# Editing a nanobody against cellulose synthase

The target is cellulose synthase from Alloalcanivorax, possibly a single domain of it: MDKKTANQARSLEYFRGRQFSGQWRLFMTALVEELNASAGSQEMLAFFGHLGTKIAGDLPIDEQDTLEGLEAAINRRWNQLDWGWCQFHGESDMIVIVHDAWPRLDGTVRETWTAALAALLGGAYNAWLRDQGGDRTVEVQVLKAQPDGPLEFCYGC

The starting nanobody, numbered sequentially along its chain: QVQLVESGGGMVQPGGSLRLSCAASGFEILVARYSWVRRAPGKGPEWVSTIDALVPVTYYADSVKGRFTISRDNAKNTLYLQMNSLKPEDTALYYCAREPRPPSKGTTEIHWGQGTQVTVSS

Computed backbone of the complex, before any changes:
């Protein structure tokens, strides 16, 4: 890795570390740990999915005329929340969503938080795509939810 | 400017086929829900078929199931209705319509095309 690329990576890590306020970090760590311990992972994931649905309802997207416009409108919401950014990839029968720069938590909660946030983001995407005209029998599915990379979703797979 | 232009209508004998087109401009056909609606002489509007936004889930009125197929071509920005085994009762003015969002999300008006005439007679 050359020095220019290493310096860019260092700067990105610095900014990534500032995405959570101290209060937000502490509260979310405690919340995720307590929900996972008391209700179990399946119930915790369902809870976060419902939170995503509610958040999308509170942050509606105006009707969009293009897939690029829909992506841009959703990205304005993510930017408002400091929750990263997404890219939509249209396939003939489905939409693939890649979500990067999402807020991380470190330590023992790292894996559980990644799964919880993926569930939340999936719920929000599901609600916004249905509002645009997607069928209620089609659900957003989480394809990839690993702590060290972008999150991946599909709509219509 | 959102515009929908239907074409492909005409006269055909019973048992024949026609393919209607609905060319969209001012927006991508992929991102909205569409319906075909027909109005026969002396009758009110009758829903024919629907295709959903993004993922192409399709629905049909019982009177046309198995004979009509709705589809879209995103590259041509065009919606289609393939009509096979046509019957005299299919005679109507056919419209394509871009459906509004659900009412809870600030419903817009339905955008209609001008219609294309289909006449099925011997």
């Amino acid at each position: 890795m050359d020095k220019k690329t290493a310096n860019q990576a260092r700067s990105l890590e610095y900014f990534r570390g500032r995405q959570f306020s101290g209060q937000w970090r502490l509260f979310m760590t405690a919340l995720v740990e307590e929900l996972n311990a008391s209700a179990g992972s399946q119930e915790m994931l369902a809870f976060f999915g419902h939170l995503g649905t509610k958040i999308a309802g509170d942050l509606p997207i105006d009707e969009q005329d293009t897939l690029e416009g829909l992506e841009a409108a959703i990205n304005r919401r993510w930017n408002q929340l400091d929750w990263g950014w997404c890219q939509f990839h249209g396939e003939s029968d489905m939409i693939v969503i890649v979500h990067d720069a999402w807020p991380r938590l470190d330590g023992t909660v790292r894996e559980t938080w990644t799964a919880a946030l993926a569930a939340l983001l999936g719920g929000a995407y599901n609600a916004w795509l249905r509002d645009q005209g997607g069928d209620r029998t089609v659900e957003v599915q989480v394809l990839k939810a690993q702590p060290d990379g972008p999150l991946e979703f599909c709509y219509g797979c | 400017q959102v515009q929908l232009v239907e074409s492909g209508g005409g006269m055909v004998q019973p048992g024949g086929s026609l393919r209607l087109s609905c060319a969209a401009s001012g927006f991508e056909i992929l991102v909205a829900r569409y319906s075909w609606v027909r109005r026969a002489p002396g009758k009110g509007p009758e829903w024919v078929s629907t295709i959903d936004a993004l993922v192409p889930v399709t629905y049909y009125a019982d009177s046309v199931k198995g004979r009509f197929t709705i589809s879209r071509d995103n590259a041509k920005n065009t919606l289609y209705l393939q009509m096979n085994s046509l019957k005299p009762e299919d005679t109507a003015l056919y419209y394509c319509a871009r459906e509004p969002r659900p009412p809870s999300k600030g419903t817009t008006e339905i955008h209609w095309g001008q219609g294309t005439q289909v006449t099925v007679s011997s």

Nothing here is measured in a laboratory: all structures and outcomes are computed predictions.

## Trial 1

Does p.Phe27Arg/p.Glu28His make the binder–target association less stable?

Yes, it is predicted to be far less stable than with the template, the best design so far and for now the starting one. In the binder's CDR1 loop, Phe27 rests against target Asp65, while Glu28 hydrogen-bonds to the backbone of target Asp65 and Leu67. The variant cannot be placed reliably, and either edit could be responsible.

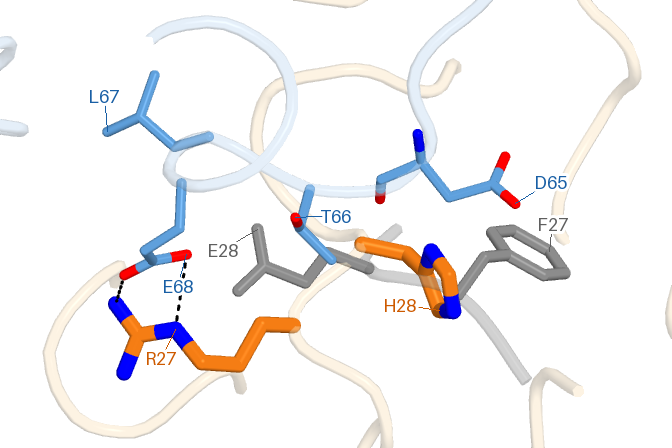
The p.Phe27Arg/p.Glu28His edits beside target Asp65, Thr66 and Leu67, with old side chains gray, new ones orange and target residues blue. In every panel, a dashed line is a polar contact in that particular model; only those that persist from model to model count as bonds in the text.

## Trial 2

How would you characterise the impact of p.Val31Phe on the bound state?

The modelled bound state is greatly destabilised. Val31 in CDR1 nestles against target Asp65, Thr66 and Leu67, and its backbone hydrogen-bonds to target Gln132. No dependable pose emerges with phenylalanine, whose ring may be too bulky.

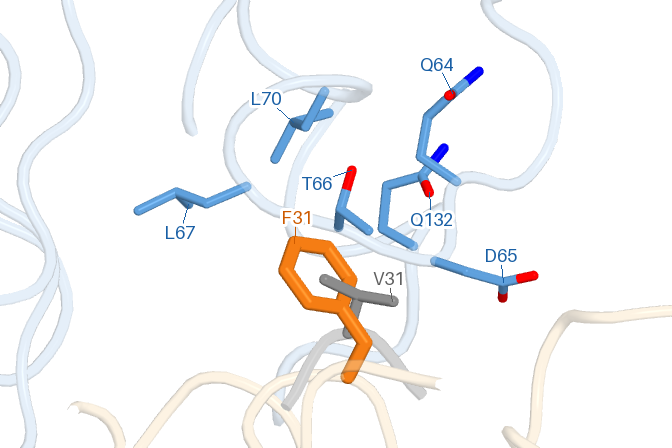
The p.Val31Phe edit among target Asp65, Thr66, Leu67 and Gln132.

## Trial 3

Is p.Ala53His bad news for binding?

Yes, the prediction is very bad news. Ala53 in CDR2 lies against target Gly133, their backbones hydrogen-bonded. So close an approach probably leaves no room for a ring, though the variant's placement is uncertain.

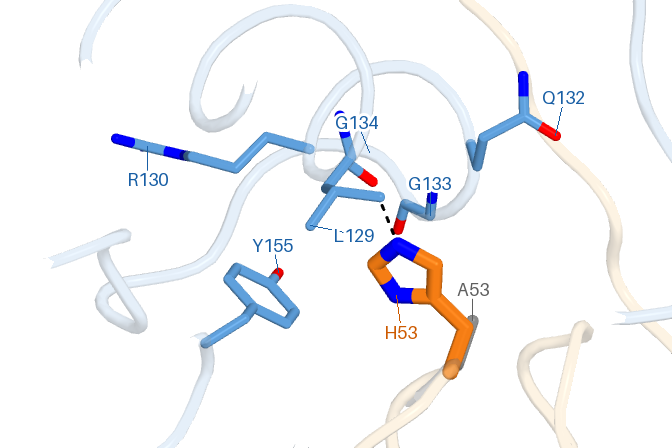
The p.Ala53His edit near target Leu129, Gln132 and Gly133.

## Trial 4

How does p.Ala53Gln alter the way the binder recognises the target?

Predicted recognition worsens sharply, leaving no trustworthy pose. Glutamine is more flexible than histidine, yet it too fails to replace alanine against target Gly133, which suggests that size is the problem.

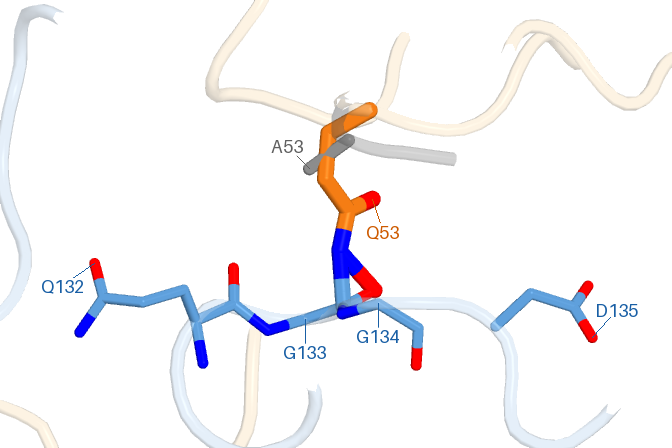
The p.Ala53Gln edit beside target Gln132 to Asp135.

## Trial 5

Does p.Phe27Leu/p.Asp52Glu make this a better binder?

No, it is predicted to be a far worse one, with unresolved contacts. Leucine removes the binder's aromatic ring from target Asp65. Asp52 in CDR2 sits near the equally negative target Asp135, and glutamate keeps that charge on a longer arm. The two effects cannot be separated.

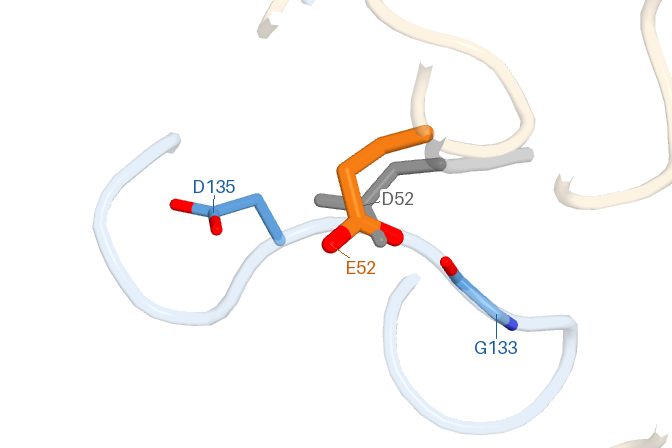
The p.Asp52Glu edit near target Gly133 and Asp135.

## Trial 6

What happens to binding when the binder carries p.Tyr59Arg/p.Arg98Gln?

Binding is expected to deteriorate severely. In the template, Tyr59 of CDR2 hydrogen-bonds to target Asp135, and Arg98 of CDR3 forms salt bridges with target Glu63 and Asp65. Neutral glutamine cannot keep those bridges, but with no reliable pose, the loss of the tyrosine may matter as much.

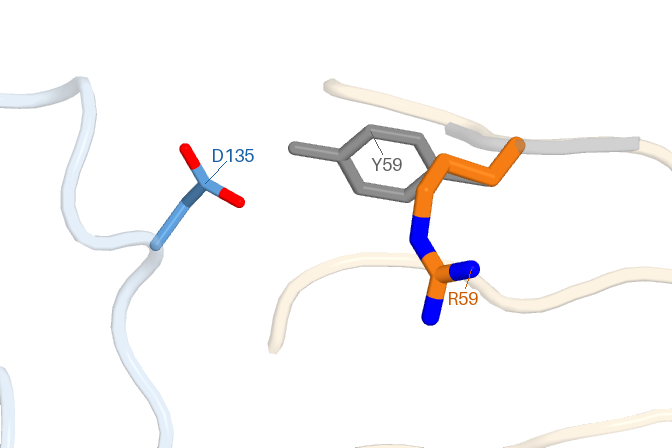
The p.Tyr59Arg edit beside target Asp135, with the variant laid onto the template's pose.

## Trial 7

Does p.Phe27Lys/p.Glu28Leu make the association less stable?

Yes, computed stability drops steeply. The edits replace binder residues lying along target Asp65 to Leu67, and no clear pose remains. A positive charge might seem to suit that acidic stretch, but neither lysine nor arginine at binder position 27 succeeds alongside a change to Glu28.

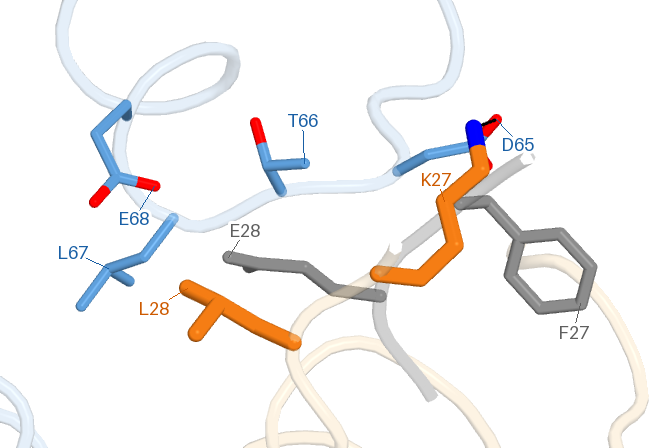
The p.Phe27Lys/p.Glu28Leu edits beside target Asp65 to Glu68.

## Trial 8

What is the impact of p.Ala53Asn/p.Pro56Tyr on the bound state?

It is heavily destabilised in the prediction. In the template, Ala53 meets target Gly133 and Pro56 leans on target Asp93, whereas the variant's contacts are uncertain. Crowding at binder position 53 would fit the earlier trials, so the tyrosine's own effect is unknown.

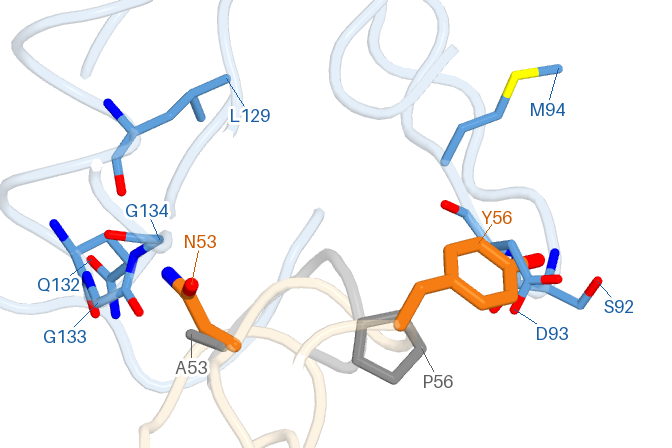
The p.Ala53Asn/p.Pro56Tyr edits near target Asp93 and Gly133, with the variant laid onto the template's pose.

## Trial 9

May I ask whether p.Val31Tyr is bad news for binding?

Yes, predicted binding is far worse. Like phenylalanine, tyrosine yields no convincing pose, which suggests that the niche formed by target Asp65, Thr66 and Leu67 suits compact valine better than an aromatic ring.

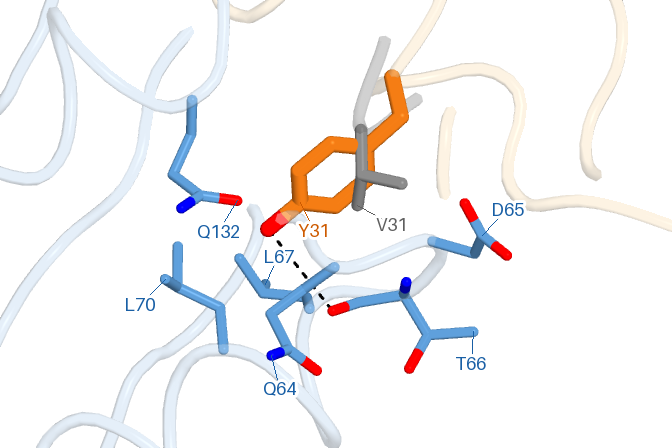
The p.Val31Tyr edit among target Asp65, Thr66, Leu67 and Gln132.

## Trial 10

How does p.Glu28Asp alter recognition of the target?

Modelled recognition becomes much worse, and the pose doubtful. Aspartate keeps the charge but is one carbon shorter. Binder Glu28 may need its length to lie along target Thr66 and reach the backbone of Leu67 comfortably.

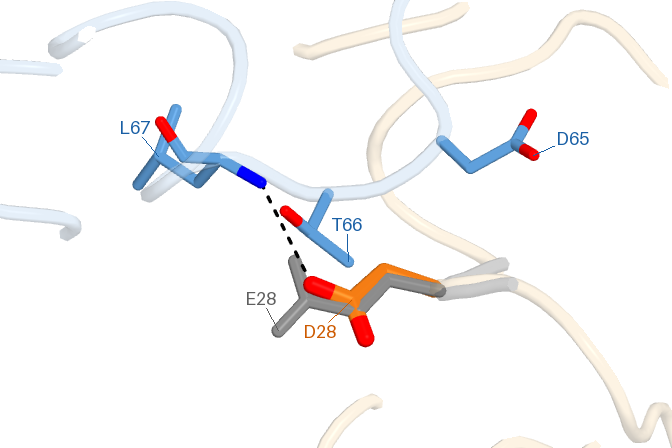
The p.Glu28Asp edit beside target Asp65, Thr66 and Leu67.

## Trial 11

Does p.Arg33Lys/p.Val55Tyr make the nanobody a better binder?

No, a much poorer one by prediction. Binder Arg33 only grazes target Gly133, while Val55 fits against target Val138, Tyr155 and Gly156. Tyrosine could overfill that largely hydrophobic patch, but the variant has no settled pose and neither edit is tested alone.

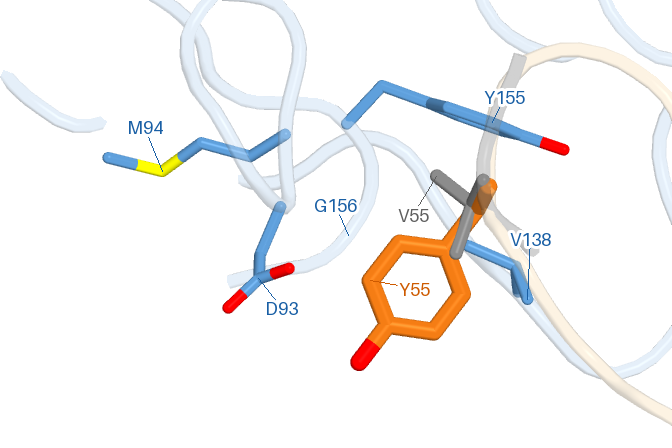
The p.Val55Tyr edit near target Val138, Tyr155 and Gly156.

## Trial 12

What happens to binding with p.Asp52Ala/p.Pro100Lys?

Predicted binding improves greatly, and both edits enter the template. Alanine removes the binder's negative charge beside target Asp135 and only brushes that loop. In CDR3, Pro100 has no lasting contact, whereas Lys100 forms a salt bridge with target Asp65.

Elsewhere, binder Arg101 trades packing against target Glu63 for a backbone hydrogen bond, and binder Pro103 meets target Asp62. Binder Leu30 and Val55 lose touch with target Leu67 and Gly156, respectively. Less repulsion and more attraction plausibly explain the gain, though neither edit can be credited alone.

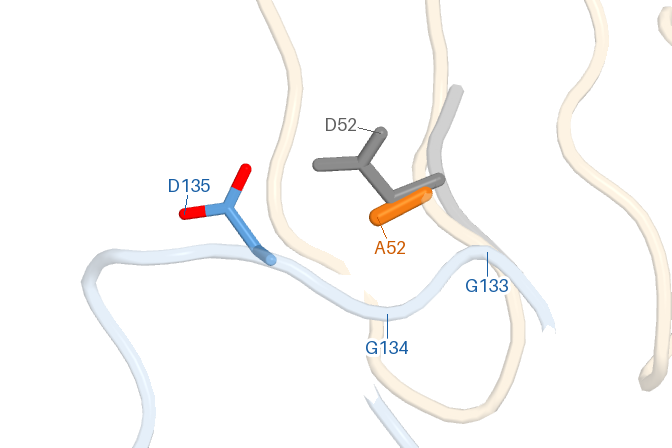
The p.Asp52Ala edit beside target Gly133, Gly134 and Asp135.

## Trial 13

Does p.Val55Thr/p.Pro56Gly make the association less stable?

Yes, it is predicted to be far less stable than with the new template. Threonine adds polarity where binder Val55 meets target Val138 and Tyr155, and glycine removes the ring resting on target Asp93. A floppier CDR2 could explain why no firm pose appears.

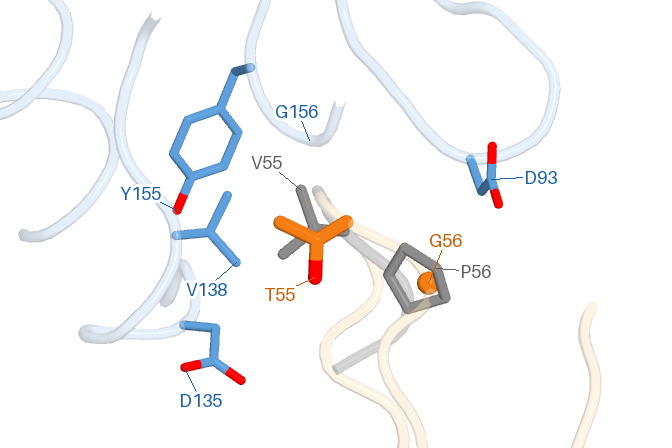
The p.Val55Thr/p.Pro56Gly edits near target Asp93, Val138 and Tyr155.

## Trial 14

How would you characterise the effect of p.Val57His/p.Arg98Tyr on the bound state?

The computed bound state is strongly destabilised. Where binder Val57 simply touches target Asp135, histidine hydrogen-bonds to it and reaches target Val138. Binder Tyr98, however, only skims target Asp65, and the salt bridges to Glu63 and Asp65 disappear. That loss may outweigh anything histidine adds.

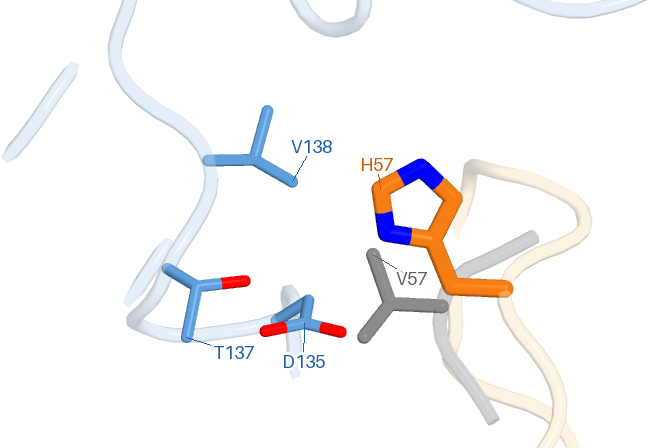
The p.Val57His edit beside target Asp135, Thr137 and Val138.

## Trial 15

Is p.Val55Thr/p.Pro103Leu bad news for binding?

No, the prediction is neither good nor bad news, and the template stays. Binder Thr55 keeps target Tyr155 but loses Val138. Leu103 in CDR3 extends proline's contact with target Asp62 to Pro60 and Ile61, adding a backbone hydrogen bond to Asp62. The edits may each be neutral, or they may cancel.

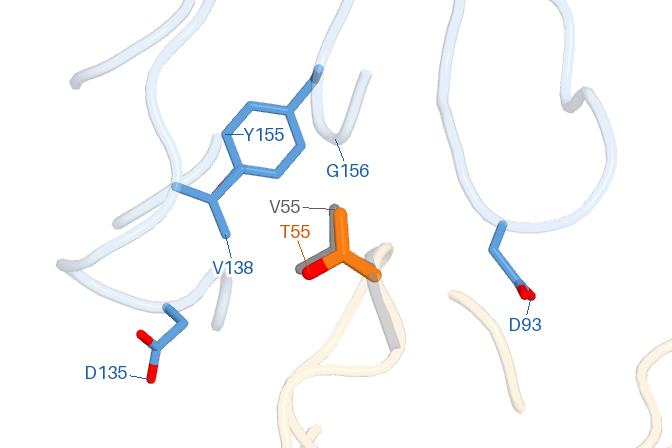
The p.Val55Thr edit near target Val138 and Tyr155.

## Trial 16

How does p.Glu28Asp/p.Val55Thr alter recognition?

Predicted recognition worsens. Both new residues keep their predecessors' contacts, so the cause is not evident locally. Elsewhere, binder Val31 loses its hydrogen bond to target Gln132, binder Leu54 its packing there, and binder Arg98 its salt bridge to target Glu63. Binder Ala52 settles against target Asp135, perhaps reflecting a small overall shift.

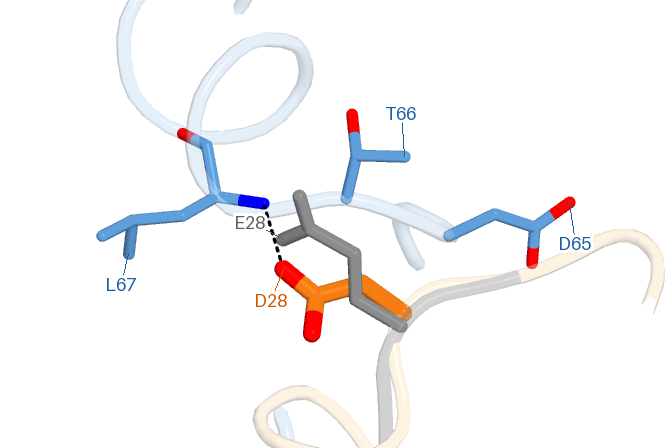
The p.Glu28Asp edit beside target Asp65, Thr66 and Leu67.

## Trial 17

Does p.Tyr34Met make this a better binder?

Yes, it is predicted to, and the edit joins the template. Neither tyrosine nor methionine at this CDR1 position touches the target consistently, so contacts do not explain the gain. Methionine might alter the packing that supports the binding loops.

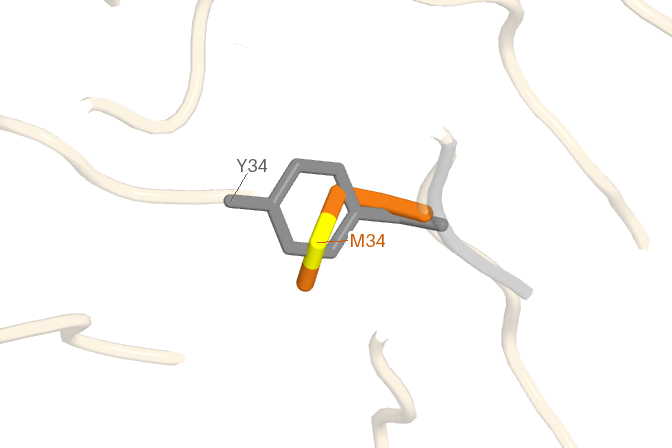
The p.Tyr34Met edit, with no target residue close enough to be drawn.

## Trial 18

What happens to binding when the binder carries p.Pro103Tyr?

Binding is expected to stay about level, so proline is retained. Like leucine, tyrosine spreads across target Pro60, Ile61 and Asp62 and adds a backbone hydrogen bond to Asp62. Extra contact here seems to bring little.

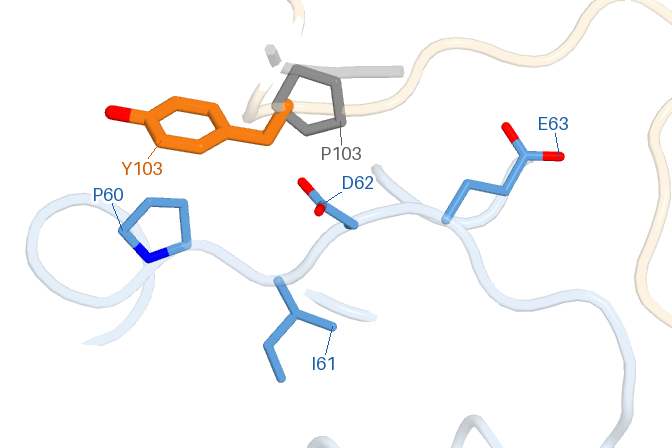
The p.Pro103Tyr edit beside target Pro60 to Glu63.

## Which design ranks highest?

The last template carries p.Tyr34Met/p.Asp52Ala/p.Pro100Lys and ranks far above the start, with a confidently predicted interface.

Its sequence: QVQLVESGGGMVQPGGSLRLSCAASGFEILVARMSWVRRAPGKGPEWVSTIAALVPVTYYADSVKGRFTISRDNAKNTLYLQMNSLKPEDTALYYCAREKRPPSKGTTEIHWGQGTQVTVSS

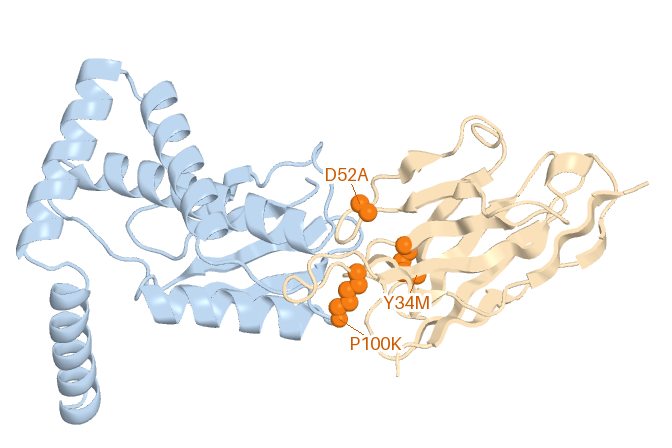
The whole final complex, with the target pale blue, the binder pale orange and side chains that differ from the start as orange spheres.

## What does this target want from a binder?

The predictions favor a binder that complements the target's acidic loops: positive Arg98 and Lys100 facing target Glu63 and Asp65, and small, neutral Ala52 near target Asp135, which binder Val57 and Tyr59 also contact. These preferences all rest on paired edits.

They also favor a close fit. Single edits support the binder's compact Val31, tiny Ala53 and full-length Glu28, as well as Met34 away from the interface. Binder Leu54 supplies hydrophobic packing against target Leu70, Ile95, Leu129 and Tyr155, while binder Val55 covers target Val138 and Tyr155. The rings of binder Phe27 and Pro56 look worth keeping, though neither is tested alone.

The predictions argue against aromatic rings at binder position 31, larger side chains at 53 and a shorter one at 28, and, less certainly, against an acid at 52 or losing the charge at 98.